Side-chain replacements in a minibinder for an RNase H1/viroplasmin domain-containing protein

The target was an RNase H1/viroplasmin domain-containing protein from Bacillota, possibly just one domain of it.

Target sequence: MAKKKIYAVRKGHKTGLFYTWDECKKAVHGYSGAEYKGFLTKEEAEAFLNIGAAKIITNKNSSRQQLV

Starting minibinder, 94 residues: SEEEGEEGLDIPISPAQAKKIIDILPPENQKFMNITFKTNPKITAATFIDTANNSLDDLIDKAPEKAKYLKAKKRKLRRAKRAIRRAARAAASQ

The two are predicted to dock like this:
Amino acid sequence: MAKKKIYAVRKGHKTGLFYTWDECKKAVHGYSGAEYKGFLTKEEAEAFLNIGAAKIITNKNSSRQQLV
Amino acid sequence: SEEEGEEGLDIPISPAQAKKIIDILPPENQKFMNITFKTNPKITAATFIDTANNSLDDLIDKAPEKAKYLKAKKRKLRRAKRAIRRAARAAASQ
């Protein structure tokens, strides 16, 4: 479980997080200019996409993004 | 400065370098990697090597009894990565 990679696709046919290499491959296969990377943690993968932990840190500093 | 980011790997991988990476991989990964290079001829060395590593890590997950064999391929991939980085740095100093 902890050794499983998480794949972040920044540019591809589909973007976001993928929890299998097969799904990541489908998202980037044949896509010109694809940007993607594998990570050991979800936090790192989300930071690569500019979401999750990076968004949470930004929200802490900006509170406007939290809406409550 | 021009050397930041992926230490000299944020450059297009050459066809010869791509073939070297592909040849390291098990046969079942080679078709996907060939298509990837064909459709992304400007793919950076960083992304191509990451793709190769992801392919090997997936095989280790699916076939843990082959982990020693597949990890040896990961070591070859790291050596190829270093060679590509050295070549890029040498070219940048021309």
């Amino acid at each position: 479980m902890a050794k499983k990679k998480i794949y972040a696709v920044r540019k591809g046919h589909k973007t976001g997080l993928f929890y299998t290499w097969d799904e990541c491959k489908k998202a980037v296969h044949g896509y010109s200019g694809a940007e993607y990377k594998g990570f050991l943690t979800k936090e790192e993968a989300e930071a690569f996409l500019n979401i999750g932990a990076a968004k949470i840190i930004t929200n802490k500093n900006s509170s406007r993004q939290q809406l409550v | 400065s021009e050397e930041e980011g992926e230490e000299g790997l944020d450059i297009p991988i050459s066809p010869a370098q791509a073939k070297k990476i592909i040849d390291i991989l098990p046969p079942e990964n080679q078709k996907f990697m060939n298509i990837t290079f064909k459709t992304n001829p400007k793919i950076t060395a960083a992304t191509f090597i990451d793709t190769a590593n992801n392919s090997l890590d997936d095989l280790i997950d699916k076939a843990p009894e082959k982990a020693k064999y597949l990890k040896a391929k990961k070591r070859k991939l790291r050596r190829a990565k270093r060679a590509i980085r050295r070549a890029a740095r040498a070219a940048a100093s021309q």

The target's site comprised helical residues (Trp21, Asp22, Lys25, Val28), strand residues (Tyr7, Tyr36, Lys37, Gly38) and loop residues (Lys4, Lys5, His29 through Ala34). The binder met it mainly with helix 2, helix 3 and the loop between them.

All structures and binding changes came from computational prediction, not from laboratory measurement. Each trial altered the binder and was compared with the reference, the best design up to that point.

Trial 1. Together, p.Asn54Ser and p.Asp58Tyr were predicted to be very harmful. In helix 3, Asn54 had hydrogen-bonded to target Lys5 and lain against target Tyr7 and Trp21, while Asp58 had rested on Trp21 near the target's Asp22. The variant could not be placed reliably, so its contacts were unknown and neither replacement could be singled out.

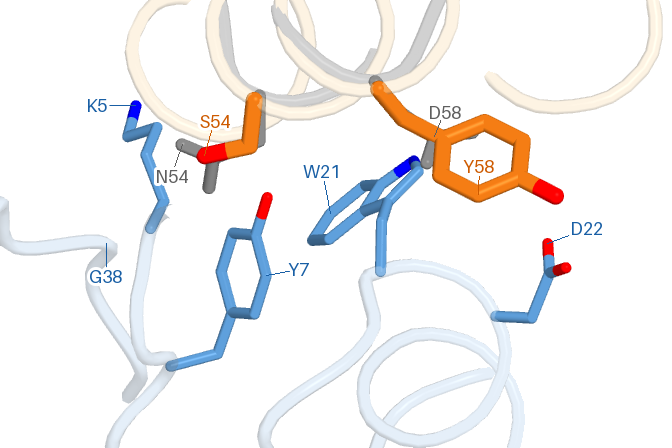
p.Asn54Ser and p.Asp58Tyr laid onto the earlier pose near target Lys5, Tyr7, Trp21 and Asp22, with old side chains gray, new ones orange and target residues blue. Each close-up shows one of several predicted models, with close polar atoms joined by dashes; the text follows the consensus of the predictions, so the two can differ.

Trial 2. The pair p.Phe32Ser and p.Thr51Lys was expected to hurt badly, and its binding position was uncertain. Phe32 in helix 2 had covered target Trp21, Lys25 and His29. Thr51 in helix 3 had contacted target Trp21 and hydrogen-bonded to target Tyr36. Removing a ring and forcing a long, charged side chain against aromatic residues could each have been costly.

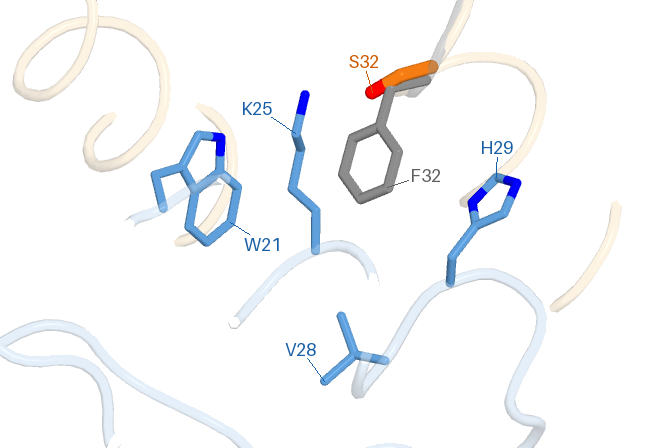
p.Phe32Ser laid onto the earlier pose, with target Trp21, Lys25, Val28 and His29.

Trial 3. Combining p.Phe32Tyr with p.Asp58Arg was predicted to destabilize the complex severely. Tyrosine kept the ring at binder position 32, and arginine might in principle have paired with target Asp22. No trustworthy arrangement emerged, however, to show either interaction.

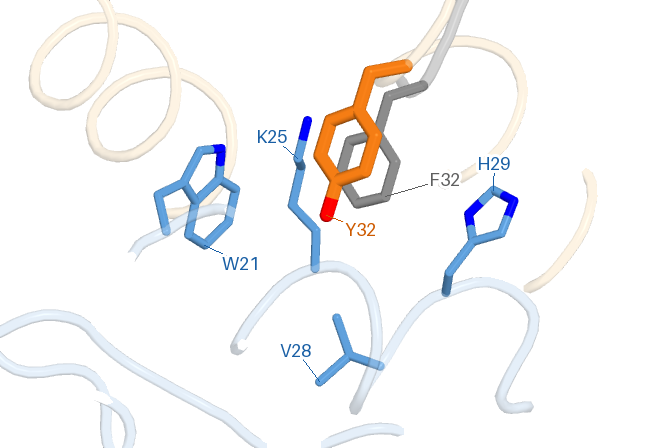
p.Phe32Tyr laid onto the earlier pose, with target Trp21, Lys25, Val28 and His29.

Trial 4. On its own, p.Asp58Phe was predicted to be harmful. It removed a negative charge near target Asp22 and offered a ring to target Trp21, yet the variant found no dependable pose. Whatever the aspartate provided apparently outweighed the repulsion between like charges.

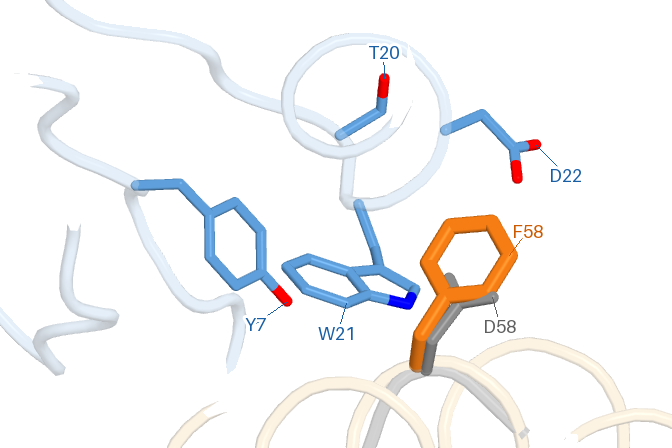
p.Asp58Phe laid onto the earlier pose, with target Tyr7, Thr20, Trp21 and Asp22.

Trial 5. The replacement p.Asp57Glu was predicted to be harmless, with no clear gain. The longer acid in helix 3 kept the salt bridge to target Lys5, though it no longer lay snugly against that residue. Either length seemed able to supply the charge. The reference kept Asp57.

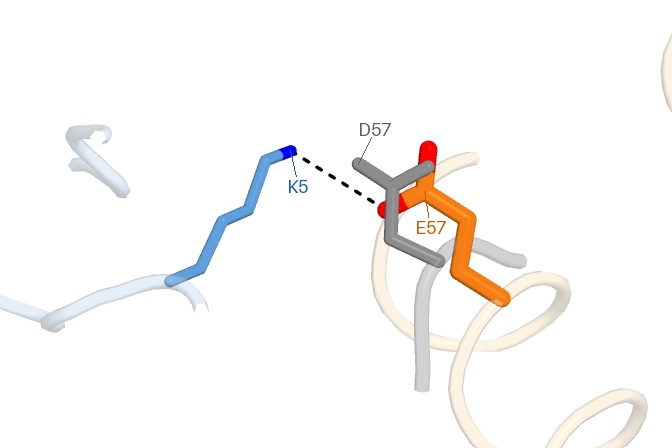
p.Asp57Glu beside target Lys5.

Trial 6. Introducing p.Asp50Ser and p.Asn54Leu was expected to hurt. Asp50 in helix 3 had contacted target Lys37 and hydrogen-bonded to the backbone of target Gly38, whereas serine held no lasting contact. Leu54 still lay against target Tyr7 and Trp21 but could not hydrogen-bond to Lys5. Binder Glu6 also lost its salt bridge to target Lys37. These polar losses plausibly added up.

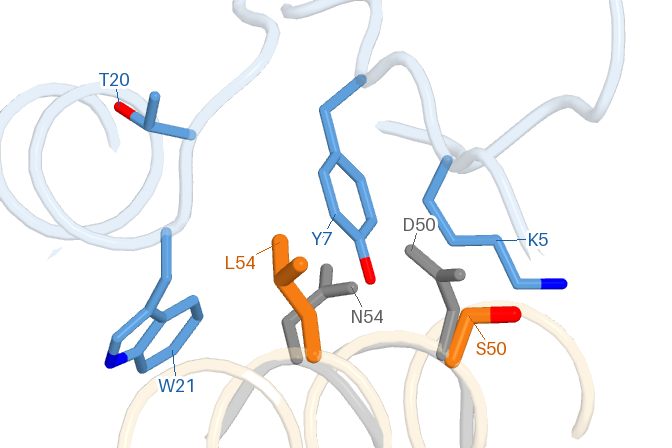
p.Asn54Leu and p.Asp50Ser, with the old binder laid onto the new pose, near target Lys5, Tyr7, Thr20 and Trp21.

Trial 7. Alone, p.Asp58Val was predicted to be very harmful, and the modelled placement was unreliable. Like phenylalanine, valine was a nonpolar substitute for the acid beside target Trp21, so excess bulk could not be the whole explanation. The old contacts did not reveal why aspartate was preferred.

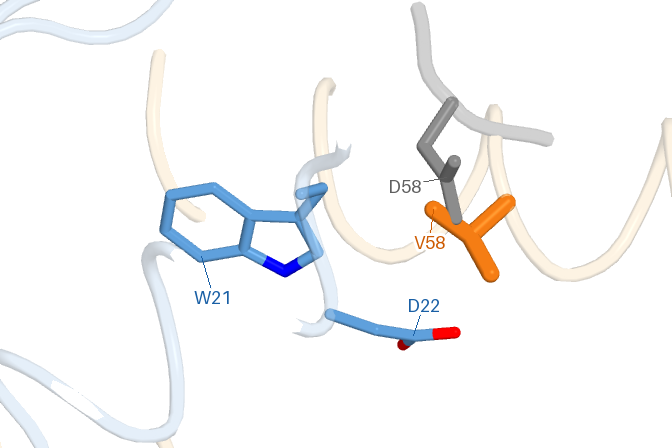
p.Asp58Val beside target Trp21 and Asp22.

Trial 8. The replacement p.Asp61Glu was predicted to stabilize the complex. Asp61 in helix 3 had made no persistent contact with the target, while glutamate formed a salt bridge with target Lys4. The extra methylene probably brought the same charge within reach. This variant became the reference.

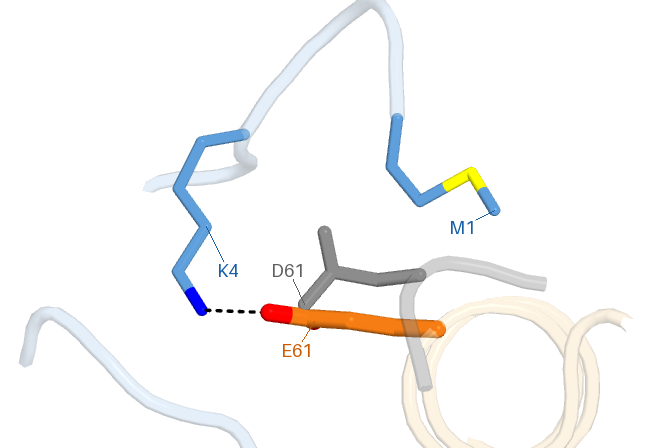
p.Asp61Glu with target Met1 and Lys4.

Trial 9. Made together, p.Thr39Gln and p.Asn40Gln were predicted to be harmful. In the reference, Thr39 of helix 2 lay against target Gly30, and its backbone hydrogen-bonded to target Ser32. Asn40, in the following loop, hydrogen-bonded to the backbone of target Tyr31, Gly33 and Ala34. Gln39 stayed on Gly30 and bonded to its backbone instead of to Ser32, but Gln40 only grazed its former partners. The longer amide probably fitted this backbone poorly.

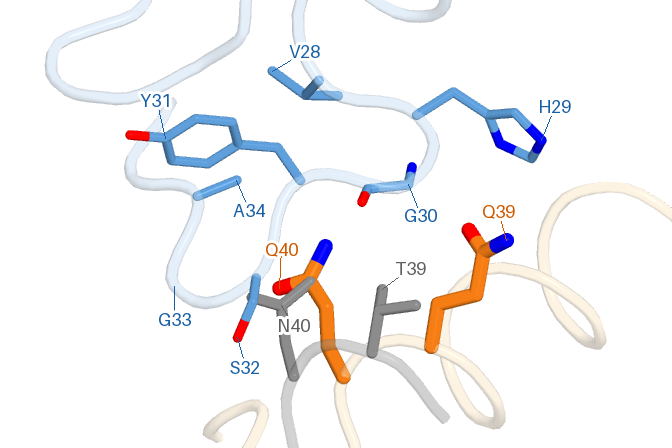
p.Asn40Gln and p.Thr39Gln along target Val28 through Ala34.

Trial 10. With p.Thr39Ile and p.Glu61Gln, the complex was predicted to be strongly destabilized. Isoleucine put a larger, nonpolar group where threonine had met target Gly30, and glutamine removed the charge that had paired with target Lys4. Either could have mattered, and the pose was too uncertain to inspect.

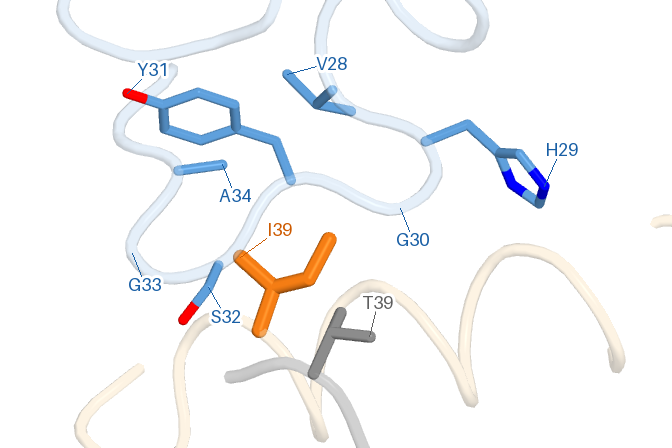
p.Thr39Ile along target Val28 through Ala34.

Trial 11. The single replacement p.Thr39Val was expected to hurt greatly and gave no credible pose. Valine has nearly threonine's shape, with a methyl in place of the hydroxyl. This suggested that the hydroxyl mattered beside the target's loop, although the contacts with target Gly30 and Ser32 did not show how.

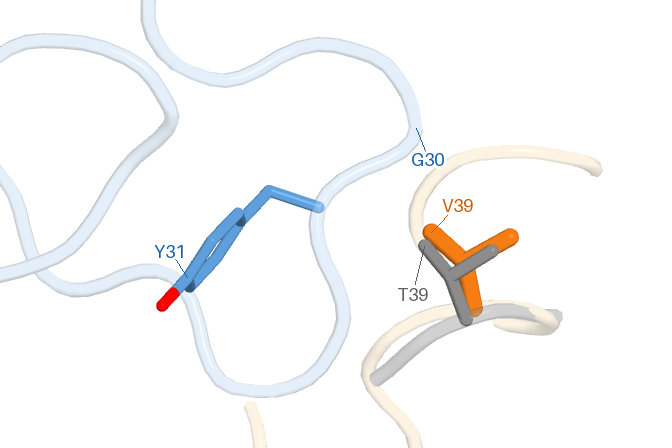
p.Thr39Val beside target Gly30 and Tyr31.

Trial 12. The combination of p.Ile35Thr and p.Asn54Tyr was predicted to be helpful. Thr35 in helix 2 rested on target His29, as isoleucine had. Tyr54 gave up asparagine's hydrogen bond to target Lys5 but spread across Lys5, Tyr7, Trp21 and Gly38, and hydrogen-bonded to the Gly38 backbone. The salt bridges from binder Asp57 and Glu61 were lost. A broad ring with a polar tip was the likelier source of the gain, though it was not tested alone. Both replacements entered the reference.

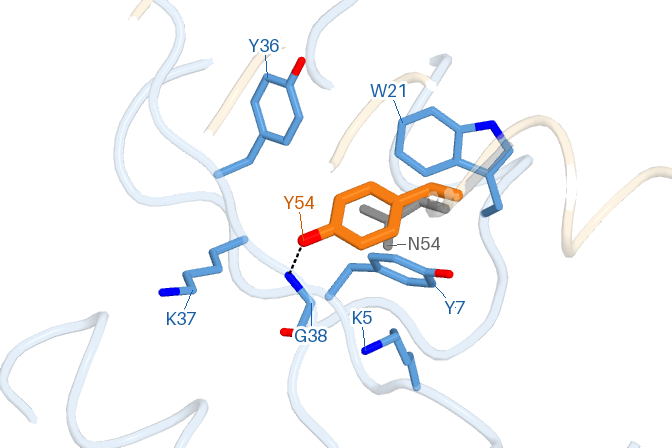
p.Asn54Tyr among target Lys5, Tyr7, Trp21, Tyr36, Lys37 and Gly38.

Trial 13. Pairing p.Thr36Ile with p.Thr39Gly was predicted to destabilize the complex. In helix 2, Thr36 had only brushed target Tyr36, and isoleucine added merely faint contacts with target Val28 and His29. Gly39 lost threonine's contact with target Gly30 and the hydrogen bond to Ser32, while binder Asn40 lost its bond to target Tyr31. A looser hold on the loop was the probable cost.

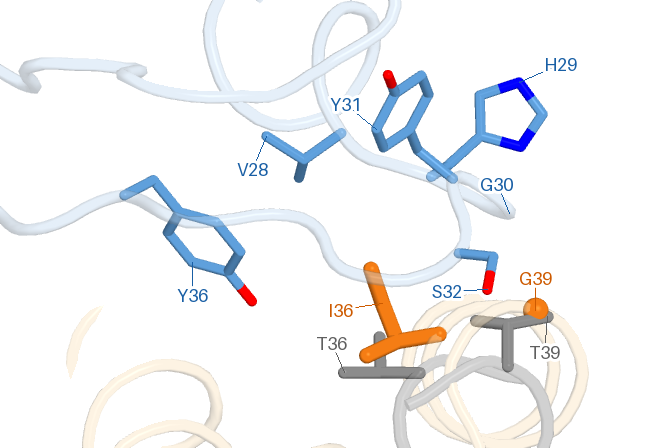
p.Thr39Gly and p.Thr36Ile near target Val28 through Ser32 and Tyr36.

Trial 14. The replacements p.Tyr54Ser and p.Lys62Ala were expected to hurt severely. Ser54 hydrogen-bonded to target Tyr7 and still touched Trp21, but gave up Lys5 and Gly38. Ala62 in helix 3 lost lysine's salt bridge to target Asp22. Binder Thr39 traded its bond to target Ser32 for one to Gly33, and binder Asn40 lost its bonds to Tyr31 and Gly33. New contacts, from binder Asp10 to target Lys37 and binder Thr47 to target Tyr36, apparently could not compensate.

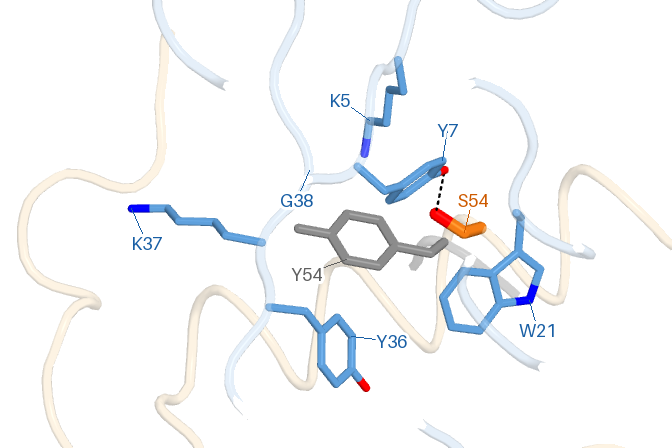
p.Tyr54Ser among target Lys5, Tyr7, Trp21, Tyr36, Lys37 and Gly38.

Trial 15. Jointly, p.Phe32Tyr and p.Thr47Val were predicted to be very harmful. Tyr32 kept phenylalanine's contacts with target Trp21, Lys25 and His29, and Val47 in helix 3 sat more firmly on target Tyr36 than threonine had. Binder Glu61 regained target Lys4, while binder Asn40 lost its bond to target Tyr31. These modest shifts did not explain so large a decline.

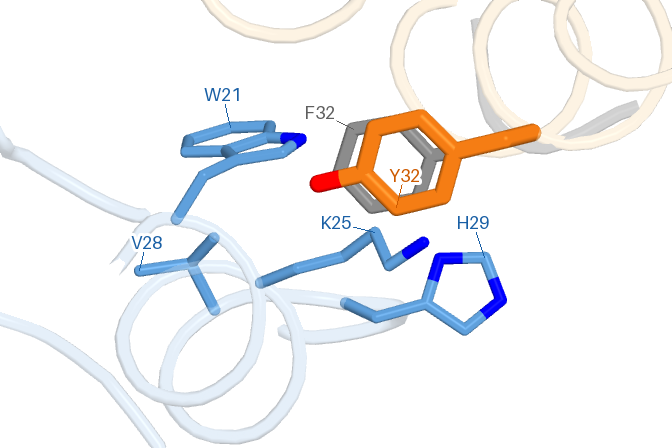
p.Phe32Tyr with target Trp21, Lys25, Val28 and His29.

Trial 16. By itself, p.Phe32Trp was expected to hurt. The indole retained target Trp21, Lys25 and His29, reached Val28 and added a hydrogen bond to His29. Here a richer set of contacts did not make a better design, perhaps because this patch suited the size and purely nonpolar character of a phenyl ring.

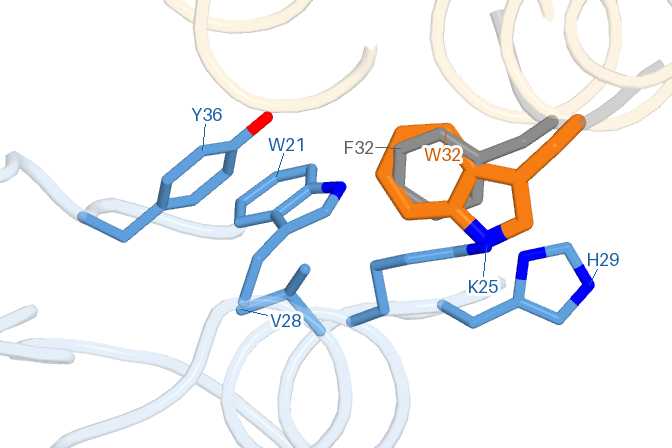
p.Phe32Trp with target Trp21, Lys25, Val28, His29 and Tyr36.

Trial 17. Together, p.Lys19Arg and p.Thr36Leu were expected to help. Neither lysine nor arginine at position 19, in helix 1, made a lasting target contact, and Leu36 skimmed target Tyr36 just as threonine had. The contacts left the gain unexplained, though leucine's greater helix propensity may have steadied helix 2. Both replacements were carried into the reference.

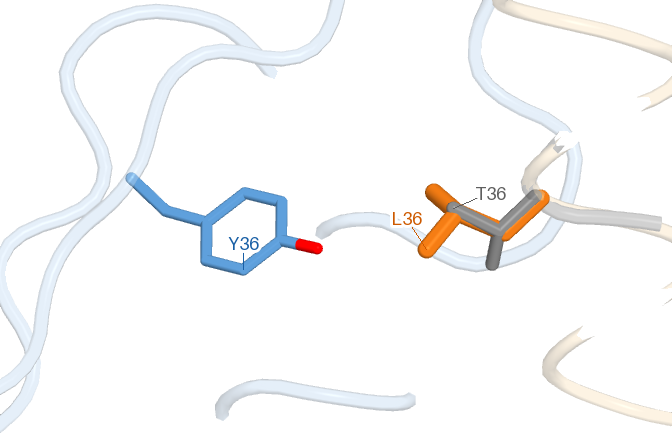
p.Thr36Leu beside target Tyr36.

Trial 18. The pair p.Phe32Val and p.Asn40Val was predicted to destabilize the complex greatly, and no convincing pose was found. Phe32 had spanned target Trp21, Lys25, Val28 and His29, and Asn40 had bonded to the backbone of target Tyr31, Gly33 and Ala34. Valine offered neither the ring's surface nor the amide's hydrogen bonds, so both losses may have contributed.

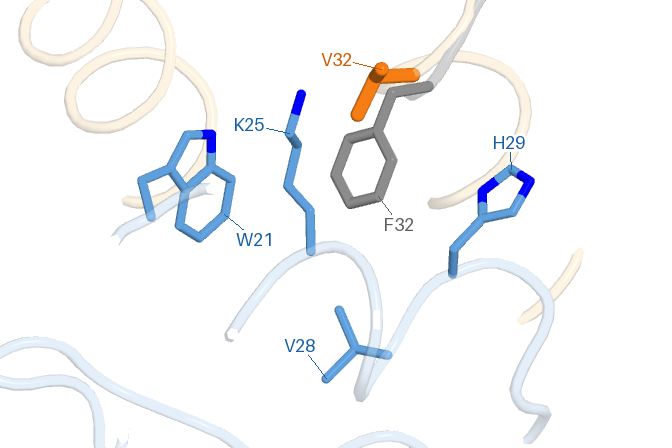
p.Phe32Val laid onto the earlier pose, with target Trp21, Lys25, Val28 and His29.

The best design was the reference from trial 17, carrying p.Lys19Arg, p.Ile35Thr, p.Thr36Leu, p.Asn54Tyr and p.Asp61Glu. It was predicted to bind far better than the starting design, with a confidently modelled interface.

Final sequence: SEEEGEEGLDIPISPAQARKIIDILPPENQKFMNTLFKTNPKITAATFIDTANYSLDDLIEKAPEKAKYLKAKKRKLRRAKRAIRRAARAAASQ

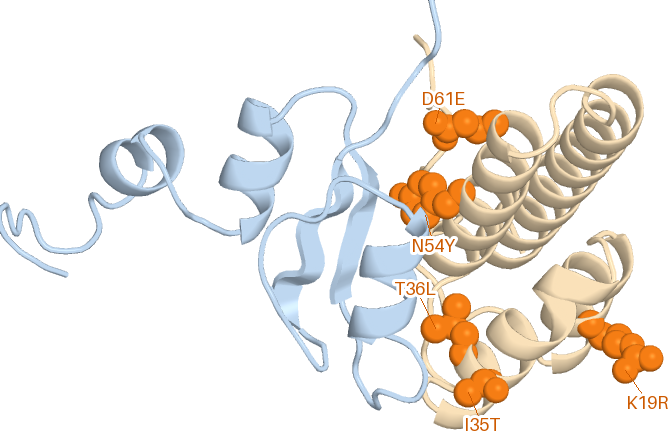
The whole final complex, with the target pale blue, the binder pale orange and side chains that differ from the start as orange spheres.

The predictions favored a binder that enclosed target Trp21 with Phe32, Thr51, Tyr54 and Asp58, while binder Ser55 hydrogen-bonded to it. Position 32 did best with a plain phenyl ring, as every design with a smaller, larger or more polar residue there fared worse, although only tryptophan was tested alone. Position 54 did best with tyrosine, which covered target Lys5, Tyr7, Trp21 and Tyr36 and bonded to the Gly38 backbone. Binder threonines at 47 and 51 also met target Tyr36.

Along the target's loop from His29 to Ala34, the predictions favored small polar side chains: Thr39, Asn40 and, less certainly, Thr35. Among the charged contacts, they favored an acid long enough to reach target Lys4 from binder position 61, and the best design retained Lys62 opposite target Asp22. The changes they disfavored were nonpolar substitutes for binder Thr39 or Asp58, despite the latter's like-charged neighbor, and replacements that cost binder Asn40 its hydrogen bonds to the target's backbone.